The target was a DUF6876 family protein from Burkholderiaceae. Its binding site spanned a set of strands and the neighbouring helices and loops. All structures and outcomes here were computed, by assessing the interface of predicted complexes, and none was measured.

Target sequence: MQDKDTILRDLPNFTGTTHWYRIYPKVLLTDGTKYLADAADAYWLMDAVASHIMGREKVDSFAVVKLDVVGSAAVLTLDDGNGNVFASQDIPFTTFPLDEILVYCEWDGQRWTILLPSEH

Starting antibody Fv: VH: EVQLVESGGGLVQPGGSLRLSCAASGFTINNHRIHWVRQAPGKGLEWVASIKPSVSSTSYADSVKGRFTISADTSKNTAYLQMNSLRAEDTAVYYCARIKVILALSSSSGKPKDTSYWGQGTLVTVSS VL: DIQMTQSPSSLSASVGDRVTITCRASQSLLSAVAWYQQKPGKAPKLLIYSASYLQSGVPSRFSGSRSGTDFTLTISSLQPEDFATYYCQQQVYLSWTFGQGTKVEIK

Predicted structure:
């Protein structure tokens, strides 16, 4: 796990993606979210997001994902891009190094991609 | 250098149609979200619509849904706003914009480049 | 929809005064808020991005801050060229929302 300051320094450098990394048959990461997952030991976050987003393509093609960390607990929320939350998950314990993170999900007609806002 | 140039504004009667263009240079629009924002005379800024061509994703403000259509021609590197059934309240300067959302998650200094670009605007007047 | 409640709607201040403009978001935005300056007849000019980062070429008397869902633009010593209208903007959601604006008038 990289420290908080290293991750926060590096995240803005991801302004697009050249590679896509499959974590499930219909869910991909970008260069930026692959970095986040590796650097923050946060594949659990990508798995949690994937679990809430698979099947959602039937109603929406976009989602906003927020993780808010207070102490060692966290709340994960997903909303439809218009502020309507459709999933919420309490996480009783995490070592996630950031106090908060925002990622997007986009459906391209075949697969979901989990991406950083700076890659959007 | 990145530039966005709007064109196609003018005077049109209520119920009429107009198509605005947003010509981009210095980047390829395919993988970026292009937005239209308008400002009625003496009023604030209002978001209108956006498109991300690579994933065919469009979004519209409730005030224009069903009347306006945003599109892009990636071969011309240009986004368009087709405005139908125009009303007097659609009178505004229309801007196109590209914004890169950067999160400030640290007190450490680091200034990412290329955060936002706006065109100069094009005036649409809807009047009898 | 995300609301950005900006206050005040207008203010008058003297050259050299400290001016504070606030925006309150109806939902968490993390730091994805920008501040713009707009002078009559001109396109908006970006002042602050990511809540607190100063855009290149903007005078250091401008600053931004965040406390939860409250966002603040501060002009530490108002100058005559700062006569303008200021807007906050949320950038999290596809349907961007702007505050209604704050007109700053120099006494």
């Amino acid at each position: 796990m990289q420290d908080k300051d290293t991750i926060l320094r590096d995240l803005p450098n991801f302004t697009g993606t050249t590679h896509w990394y499959r974590i499930y048959p219909k869910v991909l990461l970008t260069d930026g979210t692959k970095y986040l997952a590796d650097a923050a030991d946060a594949y659990w976050l990508m798995d949690a997001v994937a679990s809430h987003i698979m099947g959602r393509e039937k109603v929406d093609s976009f989602a906003v994902v927020k993780l808010d960390v207070v102490g060692s607990a966290a709340v994960l929320t997903l909303d439809d891009g218009n502020g309507n939350v459709f999933a919420s998950q309490d996480i009783p314990f995490t070592t996630f190094p950031l106090d908060e993170i925002l990622v997007y999900c986009e459906w391209d007609g075949q697969r979901w991609t989990i991406l950083l806002p700076s890659e959007h | 250098e990145v530039q966005l140039v709007e064109s196609g504004g003018g005077l049109v009667q209520p119920g009429g149609s107009l198509r605005l263009s947003c010509a981009a240079s210095g980047f390829t629009i395919n993988n970026h979200r292009i937005h239209w924002v308008r400002q009625a005379p003496g009023k604030g800024l209002e978001w209108v619509a956006s498109i991300k061509p690579s994933v065919s994703s469009t979004s519209y403000a409730d005030s224009v849904k069903g009347r306006f259509t945003i599109s892009a021609d990636t071969s011309k590197n240009t986004a368009y706003l087709q405005m139908n059934s125009l009303r007097a309240e659609d009178t505004a300067v229309y801007y196109c914009a590209r914004i890169k959302v950067i999160l400030a998650l640290s007190s450490s200094s680091g200034k990412p480049k290329d955060t936002s670009y706006w065109g100069q605007g094009t005036l649409v007047t809807v009047s009898s | 929809d995300i609301q950005m409640t900006q206050s005040p709607s207008s203010l008058s201040a003297s050259v050299g005064d400290r001016v504070t403009i606030t925006c309150r978001a109806s939902q968490s935005l993390l730091s994805a808020v920008a501040w713009y300056q707009q002078k009559p007849g001109k396109a908006p000019k970006l002042l602050i991005y990511s809540a607190s980062y100063l855009q290149s070429g903007v005078p250091s008397r401008f600053s931004g801050s965040r406390s939860g869902t409250d966002f603040t633009l501060t002009i530490s010593s108002l100058q005559p060229e700062d006569f303008a209208t200021y807007y906050c903007q949320q950038q999290v959601y596809l349907s961007w929302t702007f505050g209604q604006g704050t007109k700053v008038e120099i006494k």

The strands presented nonpolar and aromatic residues (Phe62, Val64, Ile101, Leu102, Tyr104) beside charged ones (Lys66, Asp68, Asp79, Glu100). The site also included a helix bearing Asp5, Leu8 and Arg9, and the terminal His120. Below, binder residues are marked heavy or light, and unmarked residues belong to the target. Numbering is sequential along each chain.

## Trial 1: heavy Ser108Arg

Heavy Ser108, in CDR-H3, made no lasting contact with the target. With arginine there, the design ranked worse, and the starting design remained the current lead. The arginine formed a salt bridge with Asp5, so the contacts did not explain the decline.

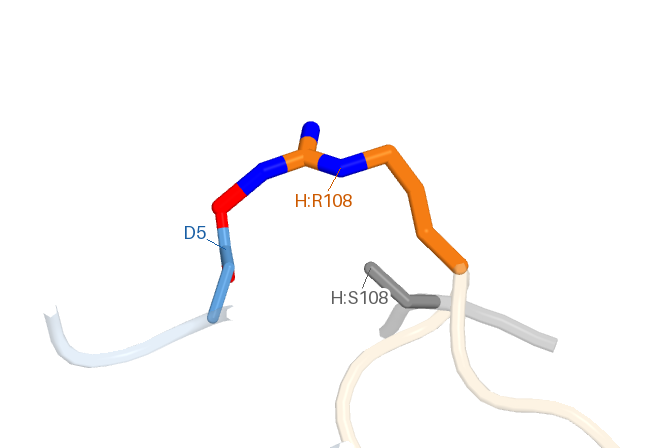
Heavy Ser108Arg beside Asp5, with the old side chain gray, the new one orange and the target blue. Only one of the repeated predictions is pictured each time, with dashes for its possible hydrogen bonds; the text goes by what most predictions agree on, which may be fewer bonds.

## Trial 2: light Gln27Thr

In CDR-L1, light Gln27 only grazed Lys66 and Gly83. Predicted affinity rose with threonine, and this variant became the current lead. The threonine hydrogen-bonded to Lys66, which probably outweighed the packing lost between light Leu30 and Lys66 and between light Tyr93 and Gly83.

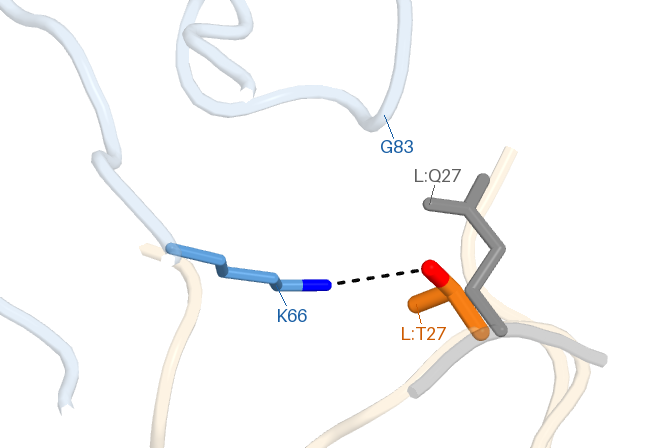
Light Gln27Thr with Lys66 and Gly83.

## Trial 3: heavy Leu105Ile, light Ser28Asn/Leu30Asp

Heavy Leu105 in CDR-H3 lay against Leu8 and Pro12. In CDR-L1, the backbone of light Ser28 hydrogen-bonded to Lys66, and light Leu30 covered Glu100, Ile101 and Leu102. The combination ranked far worse and was dropped.

The isoleucine and asparagine preserved the old contacts, but the aspartate lost Ile101 and Leu102 and sat close to the like-charged Glu100. Repulsion was a plausible cause, although heavy Lys52 also lost its salt bridge with Glu106.

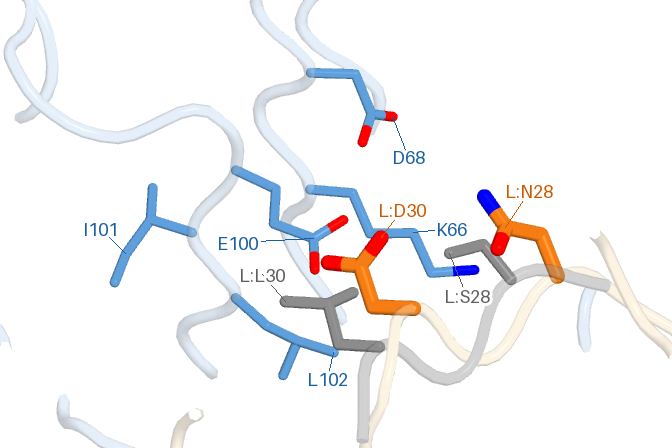
Light Ser28Asn/Leu30Asp with Lys66, Asp68, Glu100, Ile101 and Leu102.

## Trial 4: heavy Leu103Ile/Leu105Ile, light Tyr93Phe

Heavy Leu103 brushed Leu102, and heavy Leu105 rested on Leu8 and Pro12. Light Tyr93, in CDR-L3, lay against Val64, Asp79 and Gly81 and hydrogen-bonded to Lys66 and Asp79. Predicted affinity fell sharply, leaving the current lead in place.

Phenylalanine retained the ring's packing but, lacking a hydroxyl, lost the hydrogen bonds. That may have left Lys66 and Asp79 poorly satisfied. Heavy Ile105 also lost Pro12, however, and no substitution was isolated.

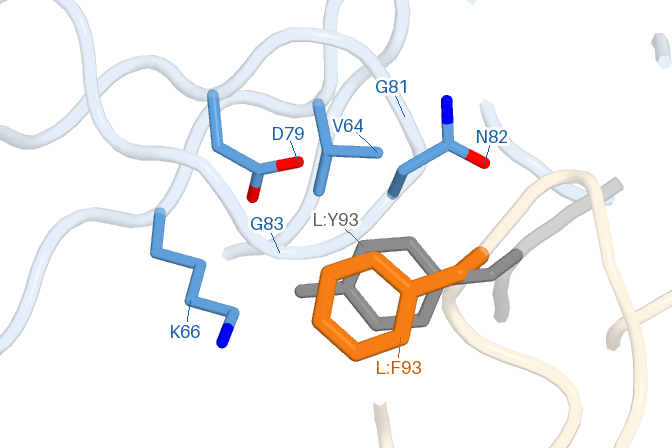
Light Tyr93Phe among Val64, Lys66, Asp79 and Gly81 to Gly83.

## Trial 5: heavy Ser54Lys

Heavy Ser54 in CDR-H2 had no steady partner. Lysine left the ranking about level and was not adopted. It only skimmed Trp20, apparently too lightly to matter.

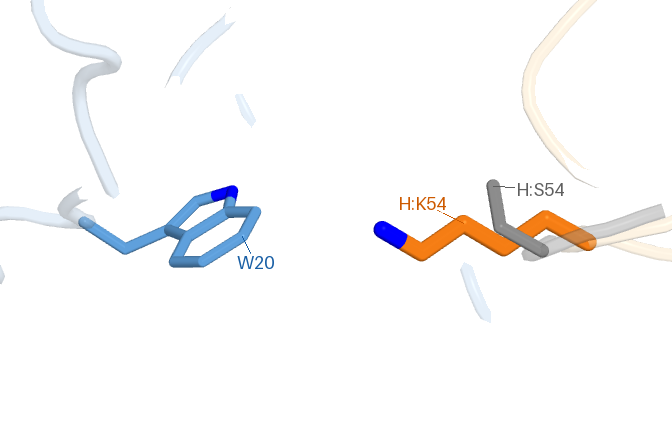
Heavy Ser54Lys near Trp20.

## Trial 6: light Leu30Asp

This time light Leu30, which covered Glu100, Ile101 and Leu102, was changed alone. The substitution was predicted to diminish binding greatly and was rejected. Aspartate again touched only Glu100, suggesting a double penalty of lost hydrophobic packing and added charge repulsion. This alone could have accounted for the result of trial 3.

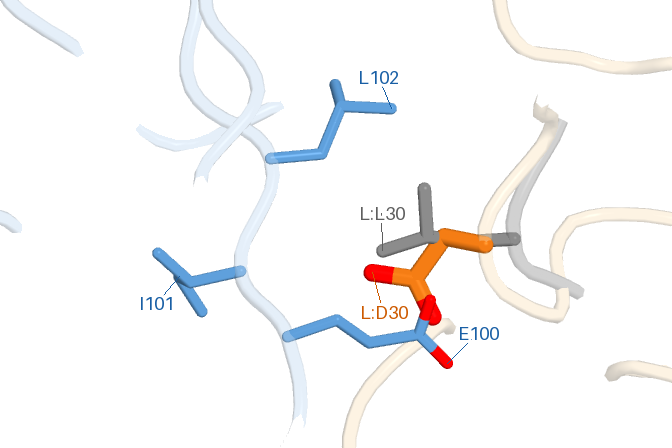
Light Leu30Asp with Glu100, Ile101 and Leu102.

## Trial 7: heavy Ser54Lys/Ile99Val/Lys113Thr, light Leu94Pro

None of the three heavy residues, in CDR-H2 and CDR-H3, touched the target consistently, while light Leu94 in CDR-L3 met Phe62. The variant ranked better, and all four substitutions entered the current lead.

Light Pro94 reached Tyr104 and His120 as well as Phe62, and heavy Lys54 met Gly16. The binder shifted: heavy Lys52 traded its Glu106 salt bridge for hydrogen bonds to the backbone of Thr15 and Ser118. Proline's compact ring may have suited its aromatic neighbours, but the gain could be assigned only to the set.

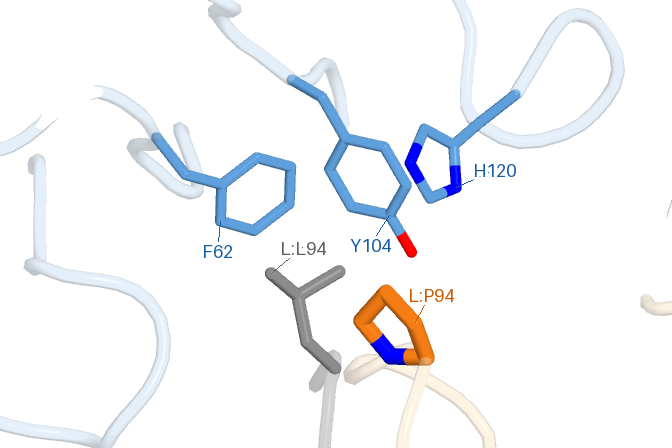
Light Leu94Pro with Phe62, Tyr104 and His120.

## Trial 8: heavy Lys52Ser

From CDR-H2, heavy Lys52 hydrogen-bonded to the backbone of Thr15, Ser118 and His120 and leaned on His120. Predicted affinity hardly moved with serine, so lysine stayed. Serine kept just the bond to the His120 backbone, implying that the longer side chain's other contacts brought little net benefit.

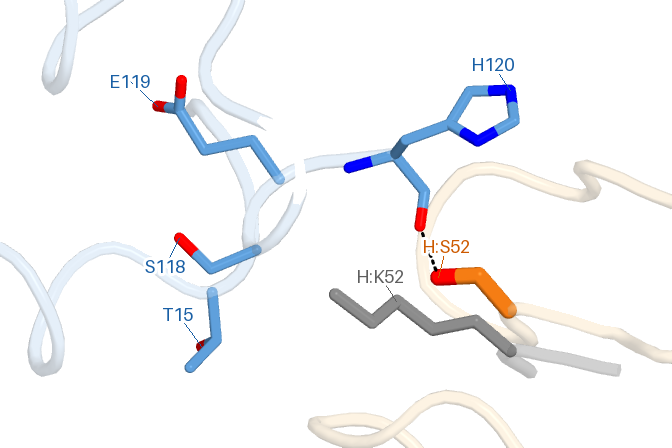
Heavy Lys52Ser with Thr15, Ser118, Glu119 and His120.

## Trial 9: heavy Arg33Asn/Pro53Gln/Ala104Gly

Heavy Arg33 in CDR-H1 lay against His120 and bonded to its backbone. Heavy Pro53 in CDR-H2 had no regular contact, and heavy Ala104 in CDR-H3 grazed Leu8. Together the substitutions were predicted to boost binding, and they were carried forward.

Asparagine preserved the backbone bond with a smaller, neutral side chain, while neither glutamine nor glycine engaged the target. These contacts offered no clear explanation, though removing a proline and adding a glycine may have let the loops settle differently.

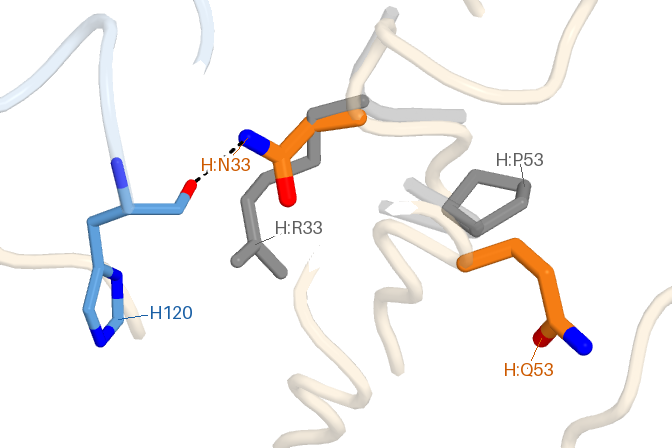
Heavy Arg33Asn/Pro53Gln with His120.

## Trial 10: heavy Ser106Thr, light Ser28Thr/Leu30Phe/Tyr93Phe

Heavy Ser106 in CDR-H3 bonded to the Asp5 backbone and nestled against Leu8 and Arg9. Light Ser28 bonded to Lys66, light Leu30 now lay on Lys66, Asp68 and Glu100, and light Tyr93 still bridged Lys66 and Asp79. The design ranked far worse and was discarded.

It could not be placed reliably on the target, so its contacts were unknown. Loss of the light Tyr93 hydroxyl, shared with trial 4, was one suspect.

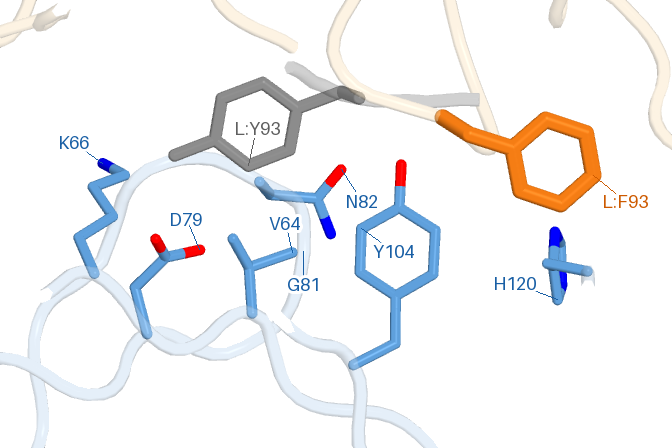
Light Tyr93Phe, overlaid on the earlier design's pose, with nearby residues including Val64, Lys66 and Asp79.

## Trial 11: light Ser31Asn

Light Ser31 in CDR-L1 hydrogen-bonded to Glu100 through both backbone and side chain. Predicted affinity fell with asparagine, and serine was retained. The new residue found no stable partner, and the binder shifted, returning heavy Lys52 from Thr15 and Ser118 to Glu106. A small hydroxyl probably fitted against Glu100 better than the longer amide.

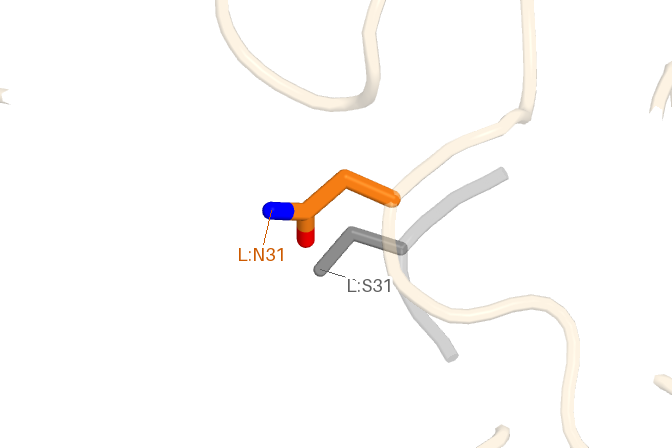
Light Ser31Asn, with the old binder overlaid on the new pose and no target residue near enough to draw.

## Trial 12: heavy Ser107Ala

Heavy Ser107 in CDR-H3 used its backbone and side chain to hydrogen-bond to Asp5. The alanine variant ranked about the same, and the current lead stood. Alanine had no steady contact, so the bonds to Asp5 seemed dispensable, perhaps because water could replace them.

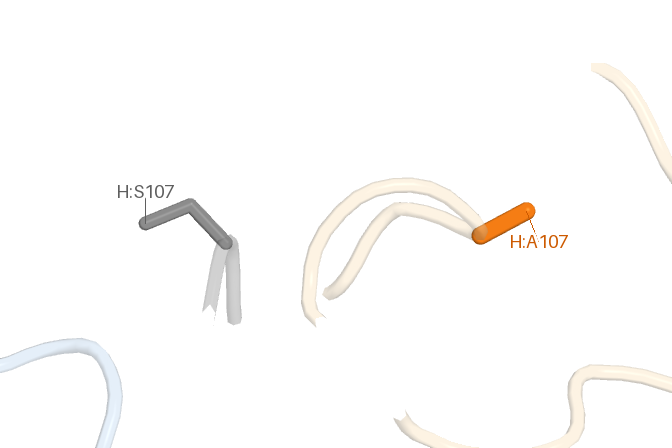
Heavy Ser107Ala, with the old binder superposed on the new pose and no target residue in drawing range.

## Trial 13: heavy Lys52Pro/Val55Ile, light Leu30Phe

Heavy Lys52 bonded to the backbone of Thr15 and Ser118 and touched His120, while heavy Val55 skimmed Gly16, Glu119 and His120. Light Leu30 lay on Lys66, Asp68 and Glu100. This set ranked worse and was not kept.

Proline touched His120 without the hydrogen bonds, isoleucine met Thr113, and phenylalanine added Ile101 and Leu102 to leucine's contacts. Because serine had shed the same bonds harmlessly in trial 8, a proline-constrained CDR-H2 or the added bulk of the other substitutions seemed likelier causes.

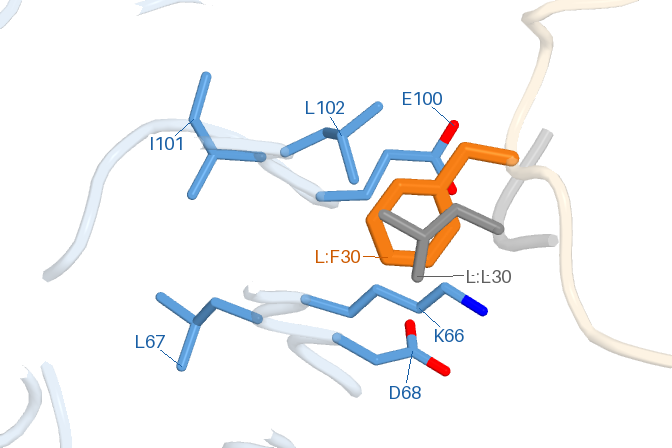
Light Leu30Phe with Lys66 to Asp68 and Glu100 to Leu102.

## Trial 14: heavy Lys52Tyr, light Leu30Asn/Tyr93Val

Heavy Lys52 reached Thr15, Ser118 and His120, light Leu30 covered Lys66, Asp68 and Glu100, and light Tyr93 bonded to Lys66 and Asp79. Predicted affinity fell steeply, and the current lead was unchanged. No dependable arrangement of the complex emerged. Valine could supply neither the ring nor the hydroxyl of light Tyr93, a possible cause that could not be separated from the other substitutions.

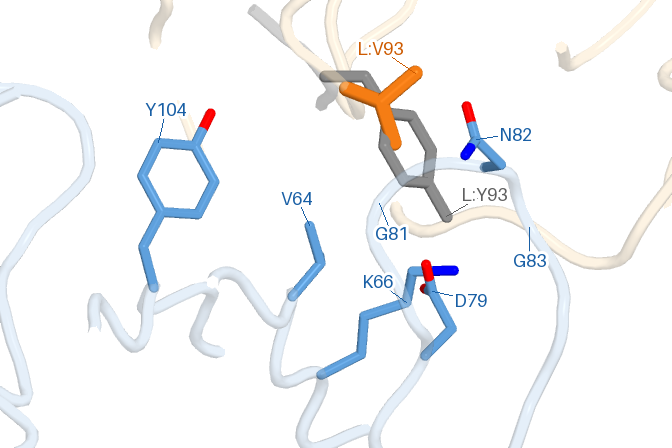
Light Tyr93Val, placed on the earlier design's pose, with nearby residues including Val64, Lys66, Asp79 and Gly81.

## Trial 15: heavy Asn31Thr/Asn33His/Ser106Lys, light Val92Tyr

In CDR-H1, heavy Asn31 brushed Thr15 and heavy Asn33 bonded to the His120 backbone. Heavy Ser106 engaged Asp5, Leu8 and Arg9. Light Val92 in CDR-L3 rested on Leu102 and bonded through its backbone to Tyr104. The variant ranked far worse and was set aside.

In a shifted pose, threonine had no steady contact, histidine engaged His120, and lysine met Pro12 in place of the helix residues. Tyrosine kept valine's contacts and added Val64 and Lys66. The larger side chains may have displaced the binder, but none could be singled out.

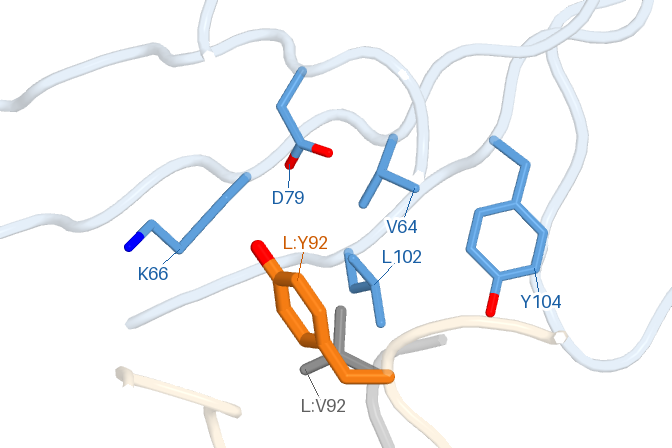
Light Val92Tyr with Val64, Lys66, Asp79, Leu102 and Tyr104.

## The resulting design and what the predictions favor

The best design came from trial 9 and ranked far better than the start, with a confidently predicted interface. It carried heavy Arg33Asn/Pro53Gln/Ser54Lys/Ile99Val/Ala104Gly/Lys113Thr and light Gln27Thr/Leu94Pro.

Final sequence: VH: EVQLVESGGGLVQPGGSLRLSCAASGFTINNHNIHWVRQAPGKGLEWVASIKQKVSSTSYADSVKGRFTISADTSKNTAYLQMNSLRAEDTAVYYCARVKVILGLSSSSGKPTDTSYWGQGTLVTVSS VL: DIQMTQSPSSLSASVGDRVTITCRASTSLLSAVAWYQQKPGKAPKLLIYSASYLQSGVPSRFSGSRSGTDFTLTISSLQPEDFATYYCQQQVYPSWTFGQGTKVEIK

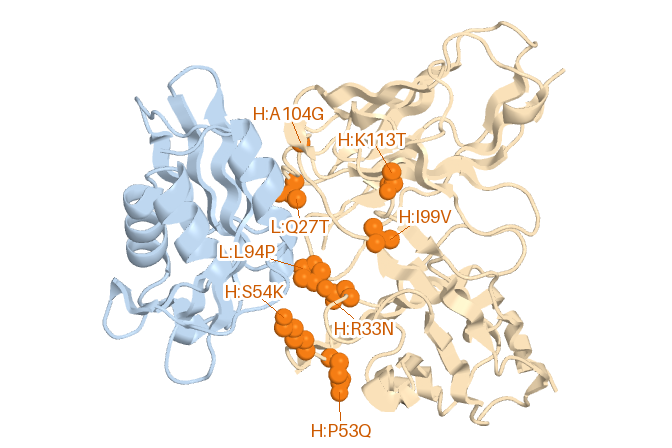
The final complex, with the target pale blue, the binder pale orange and side chains changed from the start as orange spheres.

The predictions favored an interface carried largely by the light chain on the target's strands. Single substitutions supported threonine at light 27, hydrophobic leucine at light 30 and a small serine facing Glu100 at light 31. Combined substitutions pointed less firmly to a tyrosine at light 93 bonding to Lys66 and Asp79, flanked by compact valine and proline at light 92 and 94. Light Arg66, in the framework, paired with Asp68 and Glu100 but was never varied.

On the heavy chain, the favored design had asparagine at 33 by His120 and serine at 106 against the helix, neither tested alone. Heavy 52 tolerated serine, and heavy 107 tolerated alanine. The predictions argued most clearly against a negative charge at light 30, and also against asparagine at light 31 and arginine at heavy 108. Every set that replaced light Tyr93 or put an aromatic ring at light 30 or 92 ranked lower, even where it added contacts.